Engineer: The target is coactosin-like protein from Mytilus.

Target sequence: MEFTGFRKIAILDDQEAVTIAYKDVRDDHTDTKWLLLKYSAENKIVLHWTGSDCGKFFAKFTDKVRLFAFIRLDFEEKGPETIKRTKFVLLSWIGQDVANEKRQRVHGDRECIKSVIKDYDCELCLYEETGIDEKLILQKVEEAETK

Starting minibinder: YRNQEGDTPEARALRAELEALIARVDARGEEIGARVDAREGKEEEVQGDEELLPEVAVMRLRAKHLSLKEAIEIEKEALALLEEFLAEN

Predicted structure:
């Protein structure tokens, strides 16, 4: 791929912090279930918050923001015997009211995140959704697996 | 938190204190986040007091890799920052 020379791309600041948060989410021995990244400037993406509770986490995905998340999902598959599974999801969110020029940045900018968050089971890009909750995420993950 | 501190009565007491502080910081971070969301995210970029949550998140993340005593001090500092913000807003 040829370098164009003029397109600025976003950076992660602080990349070490994002790496540690990523490892915490993957670690079975921590309570960390999610990390959130957001733009802090035109060309900068930062670690915004981490946590274990899903309720307030999804409330942050509004119509006016661009967010990235790495999420640990623990769920059970029903059958003759209950089987527990863990899936890791890399999520990109663009609110419906985000301007076109900012929408267009996300595709390129999210690649800087992948330099740190390298192992995930599913990547979801939710660019036209009006809301998000755990049910929607699980549905999208299940759809990806059944195709 | 560091596994190398073992399972002594002192370590258990420190872990209990740390877990209580973590819960308080989480609650305050959630409270601030709800207030920020209610103010209407006019801009994506963090401005002024809205940069507090990222700063605290980094502090707490790094505390997870320190000793129990050091982590307790960091969580206390994080709590004070969040509570000061809530008292002003």
């Amino acid at each position: 791929m040829e370098f164009t020379g003029f397109r600025k791309i976003a950076i992660l600041d602080d990349q070490e912090a994002v790496t540690i948060a990523y490892k915490d989410v993957r670690d079975d021995h921590t309570d960390t279930k999610w990390l959130l990244l957001k733009y802090s400037a035109e060309n900068k993406i930062v670690l915004h918050w981490t946590g274990s509770d899903c309720g307030k986490f999804f409330a942050k995905f509004t119509d006016k923001v661009r967010l990235f998340a790495f999420i640990r999902l623990d769920f059970e598959e029903k059958g003759p015997e209950t089987i527990k599974r863990t899936k890791f999801v890399l999520l990109s969110w663009i609110g419906q009211d985000v301007a076109n020029e900012k929408r267009q940045r996300v595709h390129g900018d999210r690649e800087c995140i992948k330099s740190v968050i390298k192992d995930y089971d599913c990547e979801l890009c939710l660019y036209e959704e009006t809301g998000i909750d755990e049910k929607l995420i699980l549905q999208k993950v299940e759809e990806a697996e059944t195709k | 938190y560091r596994n190398q501190e073992g399972d002594t009565p002192e370590a258990r007491a420190l872990r209990a204190e740390l877990e209580a502080l973590i819960a308080r910081v989480d609650a305050r971070g959630e409270e601030i986040g709800a207030r920020v969301d209610a103010r209407e995210g006019k801009e994506e970029e963090v401005q002024g007091d809205e940069e507090l949550l990222p700063e605290v998140a980094v502090m707490r993340l790094r505390a997870k890799h320190l000793s129990l005593k050091e982590a307790i001090e960091i969580e206390k500092e994080a709590l004070a920052l969040l509570e000061e913000f809530l008292a002003e807003n």

All structures and binding effects here are model predictions, not measurements.

Does Glu45Asp with Val56Asn, both in the binder's second helix, reduce predicted affinity?

Analyst: Yes, it reduces it, so the starting design remains the baseline. Glu45 forms a salt bridge with the target's Lys102, and Val56 packs against its Trp49. The variant has no reliable pose. Shorter reach or lost hydrophobic packing could be responsible, but the pair can't separate them.

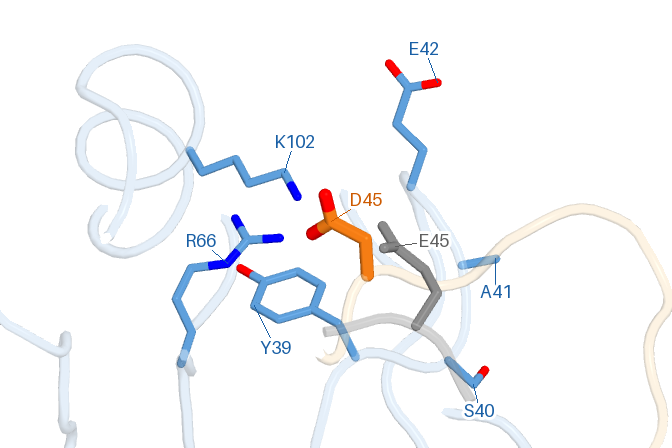
Glu45Asp overlaid on the baseline's pose near target Arg66 and Lys102, with the old side chain gray, the new orange and target residues blue. Here and below, any dashes link polar atoms that lie close in one sampled model; only those that persist from model to model count as bonds in the text.

Engineer: Rate Pro54Ala with His65Asn, in the same helix.

Analyst: Most likely very beneficial, and both enter the baseline. Pro54 only grazes the target's strand around Leu47, whereas alanine packs against that leucine. His65 brushes target Ile20 and Asp24; asparagine finds no steady partner. The pose shifts, bringing binder Val36 onto target His48 and binder Glu40 into a salt bridge with target Lys38. Neither mutation can take the credit yet.

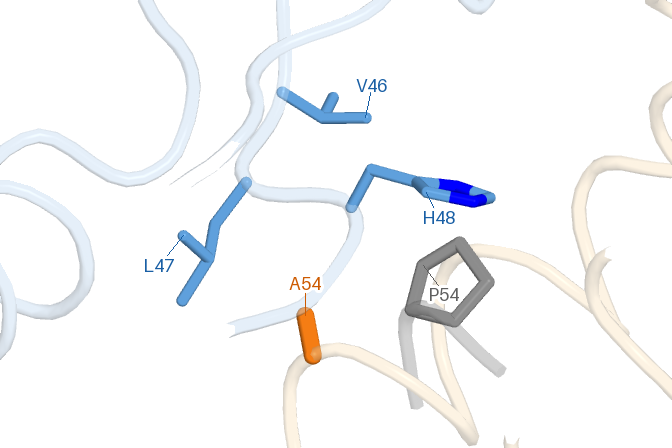
Pro54Ala beside target Val46, Leu47 and His48.

Engineer: Before I order Glu40Asp, is it expected to hurt binding?

Analyst: Yes, predicted binding suffers badly. From the binder's loop, Glu40 reaches the target's Lys38 and Val65. Aspartate loses both and rests against target Lys64. The charge is unchanged, so length probably matters.

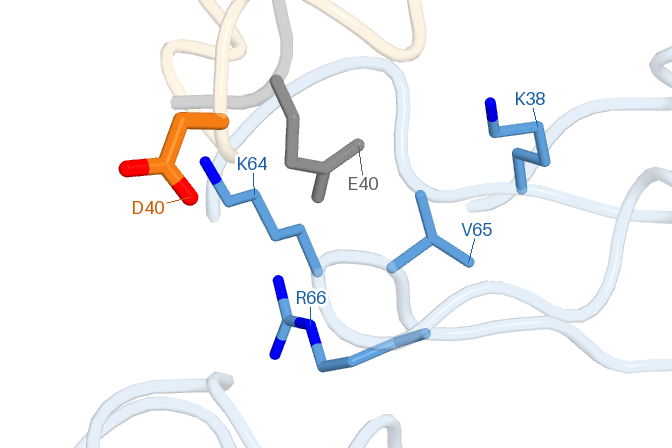
Glu40Asp with target Lys38, Lys64, Val65 and Arg66.

Engineer: Does Gly33Ser, in the first helix, show enhanced predicted affinity over the baseline?

Analyst: Yes, enhanced, and it carries forward. Glycine hardly meets the target's His48 and Lys60, while serine hydrogen-bonds to both. A small hydroxyl side chain seems to suit this polar gap.

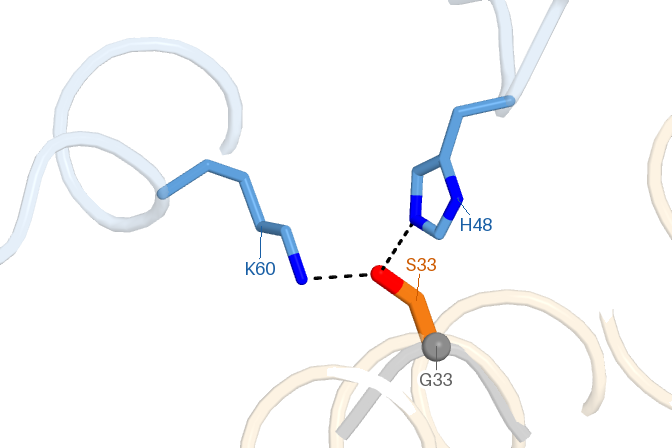
Gly33Ser with target His48 and Lys60.

Engineer: Does going back with Ala54Pro improve modelled binding?

Analyst: No, it makes it much worse. Both residues contact target Leu47, but the pose shifts, and binder Glu30 loses its salt bridge to target Lys56. Proline lacks the backbone NH that helices use, so it may distort this one. That points to alanine as a source of the earlier gain.

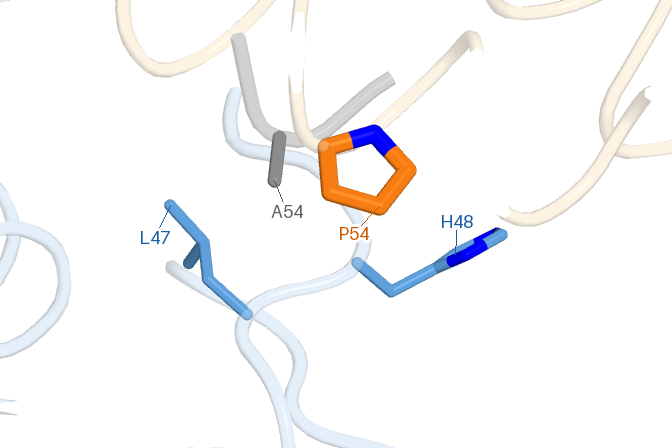
Ala54Pro beside target Leu47 and His48.

Engineer: How does Leu61Arg, in the second helix, change predicted binding?

Analyst: It erodes it severely. Leucine lies against Ile20, Ala21 and Asp24 on a target helix. Arginine gains salt bridges to target Asp24 and Asp27 but leaves Ala21. The new charge pairs apparently can't replace a snug hydrophobic fit.

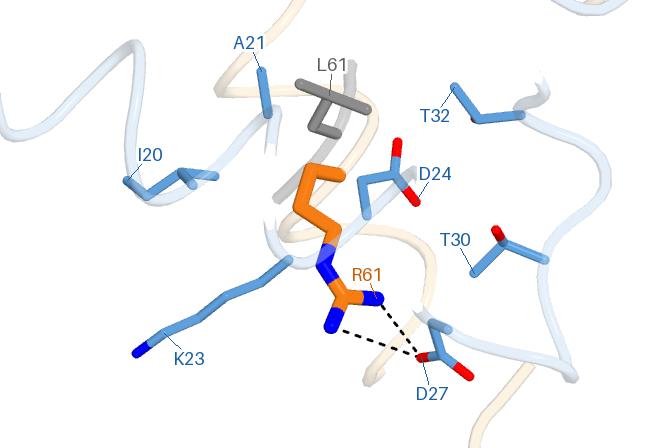
Leu61Arg with target Ile20, Ala21, Asp24 and Asp27.

Engineer: Does restoring histidine with Asn65His reduce predicted affinity?

Analyst: No, it raises it, and this becomes the baseline. Asparagine has no lasting contact, whereas histidine now hydrogen-bonds to the target's Asp24 and packs against it. Its longer reach plausibly helps in the current pose, which suggests the earlier pair succeeded despite His65Asn.

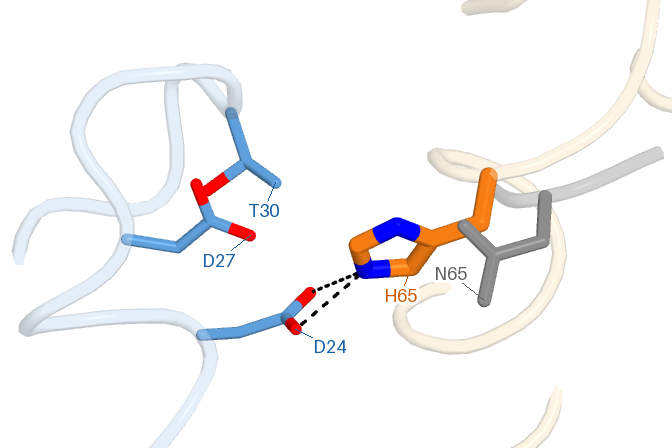
Asn65His near target Asp24, Asp27 and Thr30.

Engineer: Rate Ser33His together with Glu43His, which is in the second helix.

Analyst: Very harmful, most likely. His33 keeps a hydrogen bond to target Lys60 and touches Trp49, but loses serine's bond to His48. His43 gives up glutamate's packing on target Ser40 and merely skims Lys102. Crowding at 33 or lost charge at 43 could each contribute.

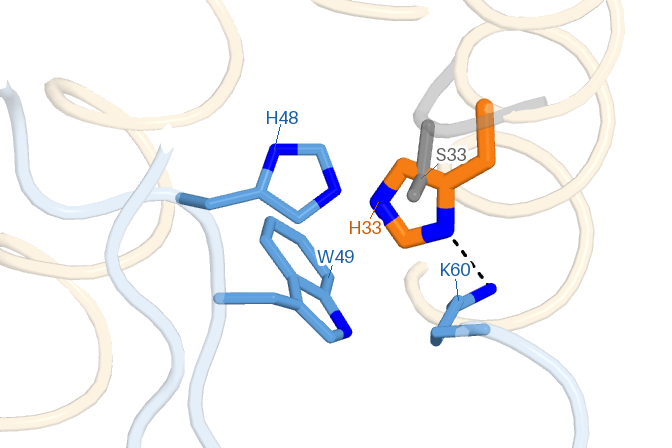
Ser33His with target His48, Trp49 and Lys60.

Engineer: Before Glu43Leu goes on the order sheet, does it hurt predicted binding?

Analyst: Yes, it suffers greatly. Glutamate sits against the target's Ser40, and with leucine no dependable pose emerges. Both replacements at 43 remove the acid, so it may matter, although that one contact doesn't explain so large a loss.

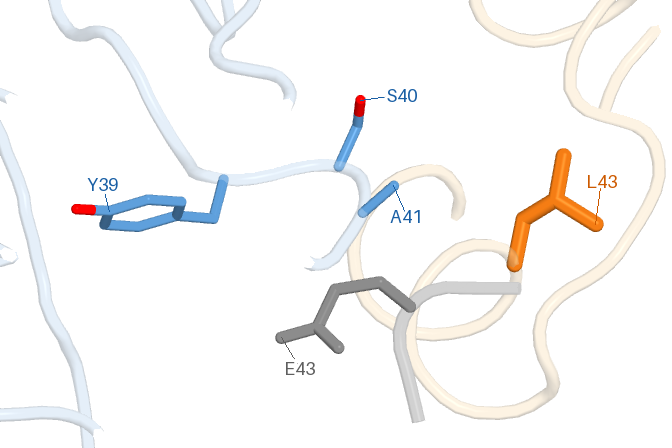
Glu43Leu overlaid on the baseline's pose near target Tyr39, Ser40 and Ala41.

Engineer: Does Glu30Asn, in the first helix, enhance predicted affinity?

Analyst: No, it's diminished. Asparagine still touches the target's Lys56 and adds a hydrogen bond to Trp49, but glutamate's salt bridge to Lys56 is gone. Binder Asp37 also loses its bridge to target Lys38. Shorter reach, lost charge or both may be responsible.

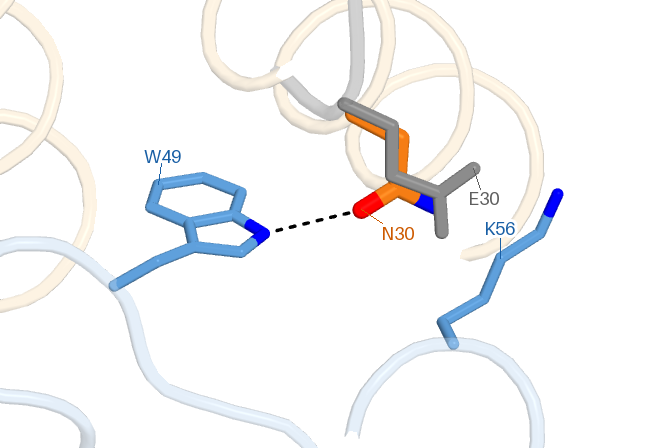
Glu30Asn with target Trp49 and Lys56.

Engineer: Does the binder's Lys64Ser, in the second helix, improve modelled binding?

Analyst: No, it makes it far worse. Lysine packs against target Thr30 and pairs with Asp31, while serine scarcely reaches Asp24. The pose shifts and first-helix contacts break too, suggesting that a larger side chain here helps hold the binder in place.

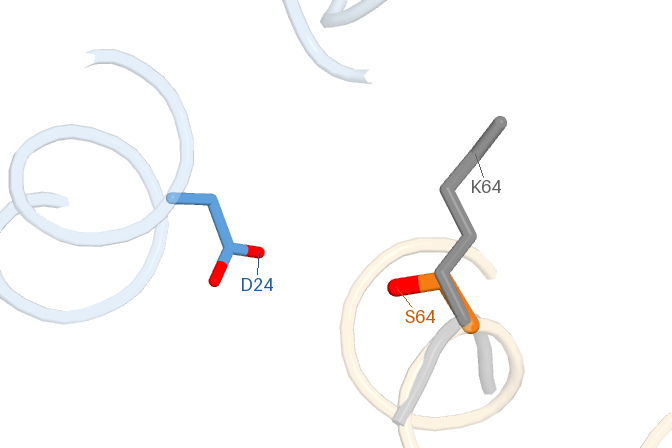
Lys64Ser near target Asp24, with the baseline binder overlaid on the variant's pose.

Engineer: Briefly, what does Glu50Val in that helix do to predicted binding?

Analyst: It leaves it about as is, so the baseline stays. Glutamate packs against and hydrogen-bonds to the target's His48; valine just brushes Ser40 and Val46. That bond seems dispensable, or is offset by a new one from binder Glu40 to target Arg66's backbone.

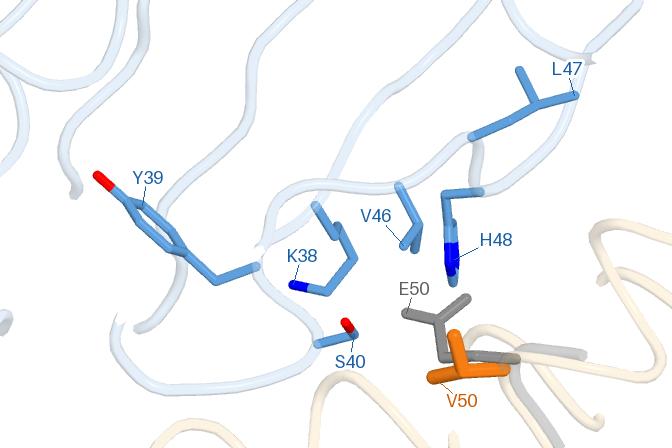
Glu50Val with target Ser40, Val46 and His48.

Engineer: Does Glu50Tyr reduce predicted affinity?

Analyst: No, it's about unchanged, and isn't adopted. Tyrosine trades the His48 contacts for packing along target Lys38, Tyr39 and Ser40, plus a hydrogen bond to Tyr39's backbone. The position appears tolerant, and extra contacts bring no clear gain.

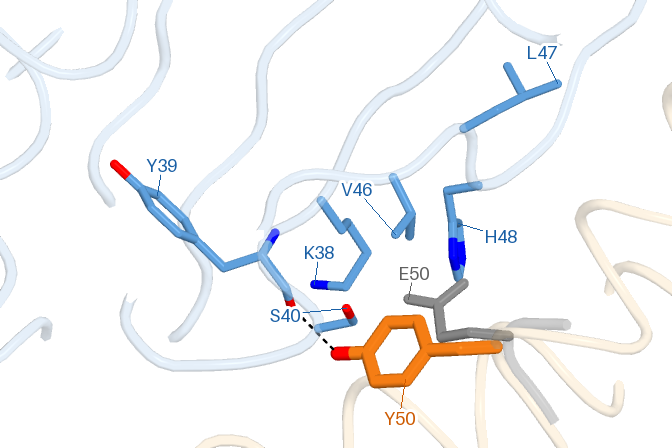
Glu50Tyr with target Lys38, Tyr39, Ser40 and His48.

Engineer: Rate the binder mutations Glu30Gln and Lys64His together.

Analyst: Neutral, most likely, and neither is kept. Glutamine stays against target Lys56 without the salt bridge. Histidine loses the bridge to target Asp31, but keeps Thr30 and hydrogen-bonds to Asp24. Given the losses with Asn30 and Ser64, reach may count more than charge. However, binder Tyr1 gains contacts with target Asp27 and His29, which could mask a cost.

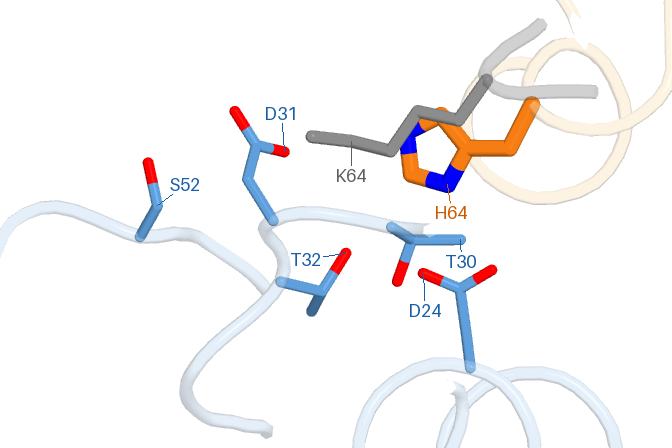
Lys64His with target Asp24, Thr30 and Asp31.

Engineer: Would ordering Ser33Asn with His65Arg cost me predicted binding?

Analyst: Yes, a great deal. Asn33 retains the hydrogen bond to target His48 but not Lys60. Arg65 abandons target Asp24, despite its complementary charge, and only grazes Ile20. Both positions lose a hydrogen bond, so the blame can't be assigned.

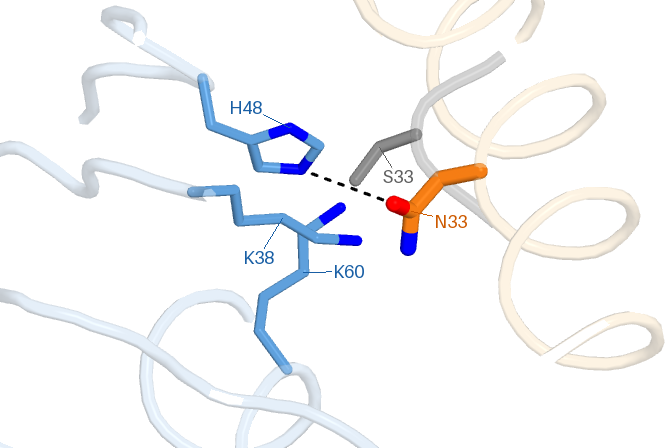
Ser33Asn with target Lys38, His48 and Lys60.

Engineer: Does Ala54Met show enhanced predicted affinity?

Analyst: No, comparable, so alanine stays. Methionine keeps target Leu47 and extends to Asp14 and Ala17, while binder Leu53 loses touch with target His48. There is room for bulk, which suggests proline's problem lies in its backbone.

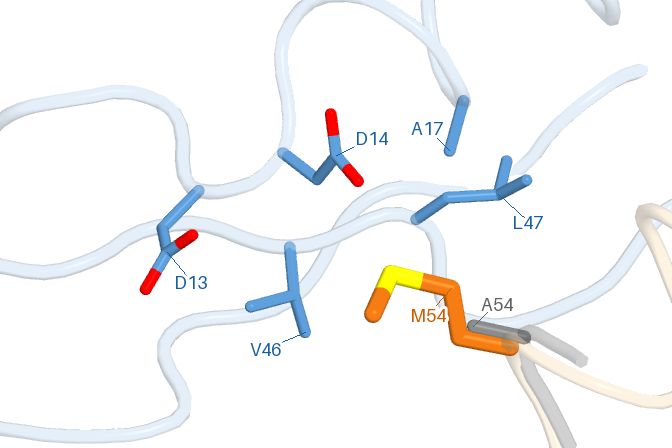
Ala54Met with target Asp14, Ala17 and Leu47.

Engineer: Does Val56Asn alone improve modelled binding?

Analyst: No, it makes it much worse. Asparagine still lies against the target's Trp49, but a polar amide is probably a poor partner for that aromatic face, and it favors helices only weakly. It may also have contributed to the first variant's loss.

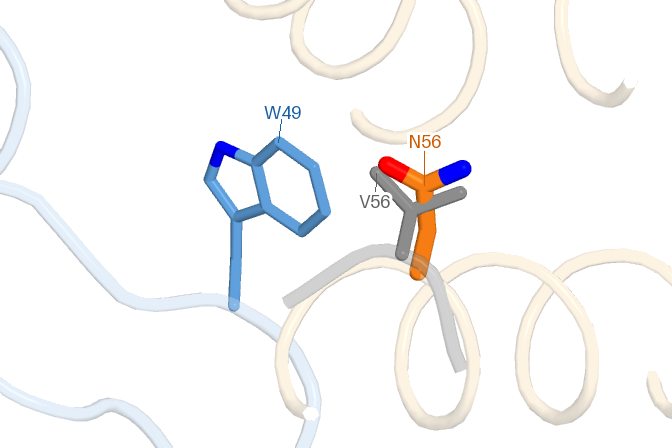
Val56Asn against target Trp49.

Engineer: Which design comes out best?

Analyst: The one carrying Gly33Ser and Pro54Ala, with His65 restored. Its interface is confidently modelled, and its predicted binding is far better than the start's.

Final sequence: YRNQEGDTPEARALRAELEALIARVDARGEEISARVDAREGKEEEVQGDEELLAEVAVMRLRAKHLSLKEAIEIEKEALALLEEFLAEN

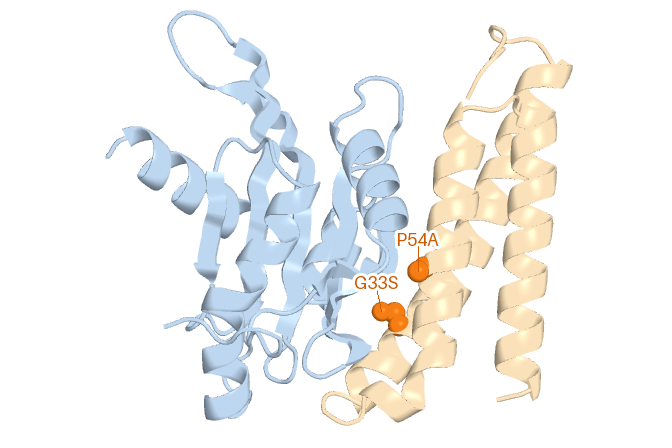
The final complex, with the target pale blue, the binder pale orange and side chains differing from the start as orange spheres.

Engineer: What does this target want from a binder?

Analyst: The predictions favor a hydrophobic face on the second helix: Val56 against target Trp49, Leu61 against target Ile20 and Ala21, and alanine or methionine at 54 against target Leu47. Binder Leu53, Ala57 and Val58 extend that face, though they are untested.

Around it, they favor polar side chains of suitable length: Ser33 between target His48 and Lys60, Glu40 reaching target Lys38, Glu43 beside target Ser40, and His65 on target Asp24. Binder positions 30 and 64 seem to need enough reach for target Lys56 and Thr30 respectively, while 50 is permissive.

They disfavor proline at 54, asparagine at 56, arginine at 61, leucine at 43, and shortening the side chain at 30, 40 or 64 to asparagine, aspartate or serine respectively.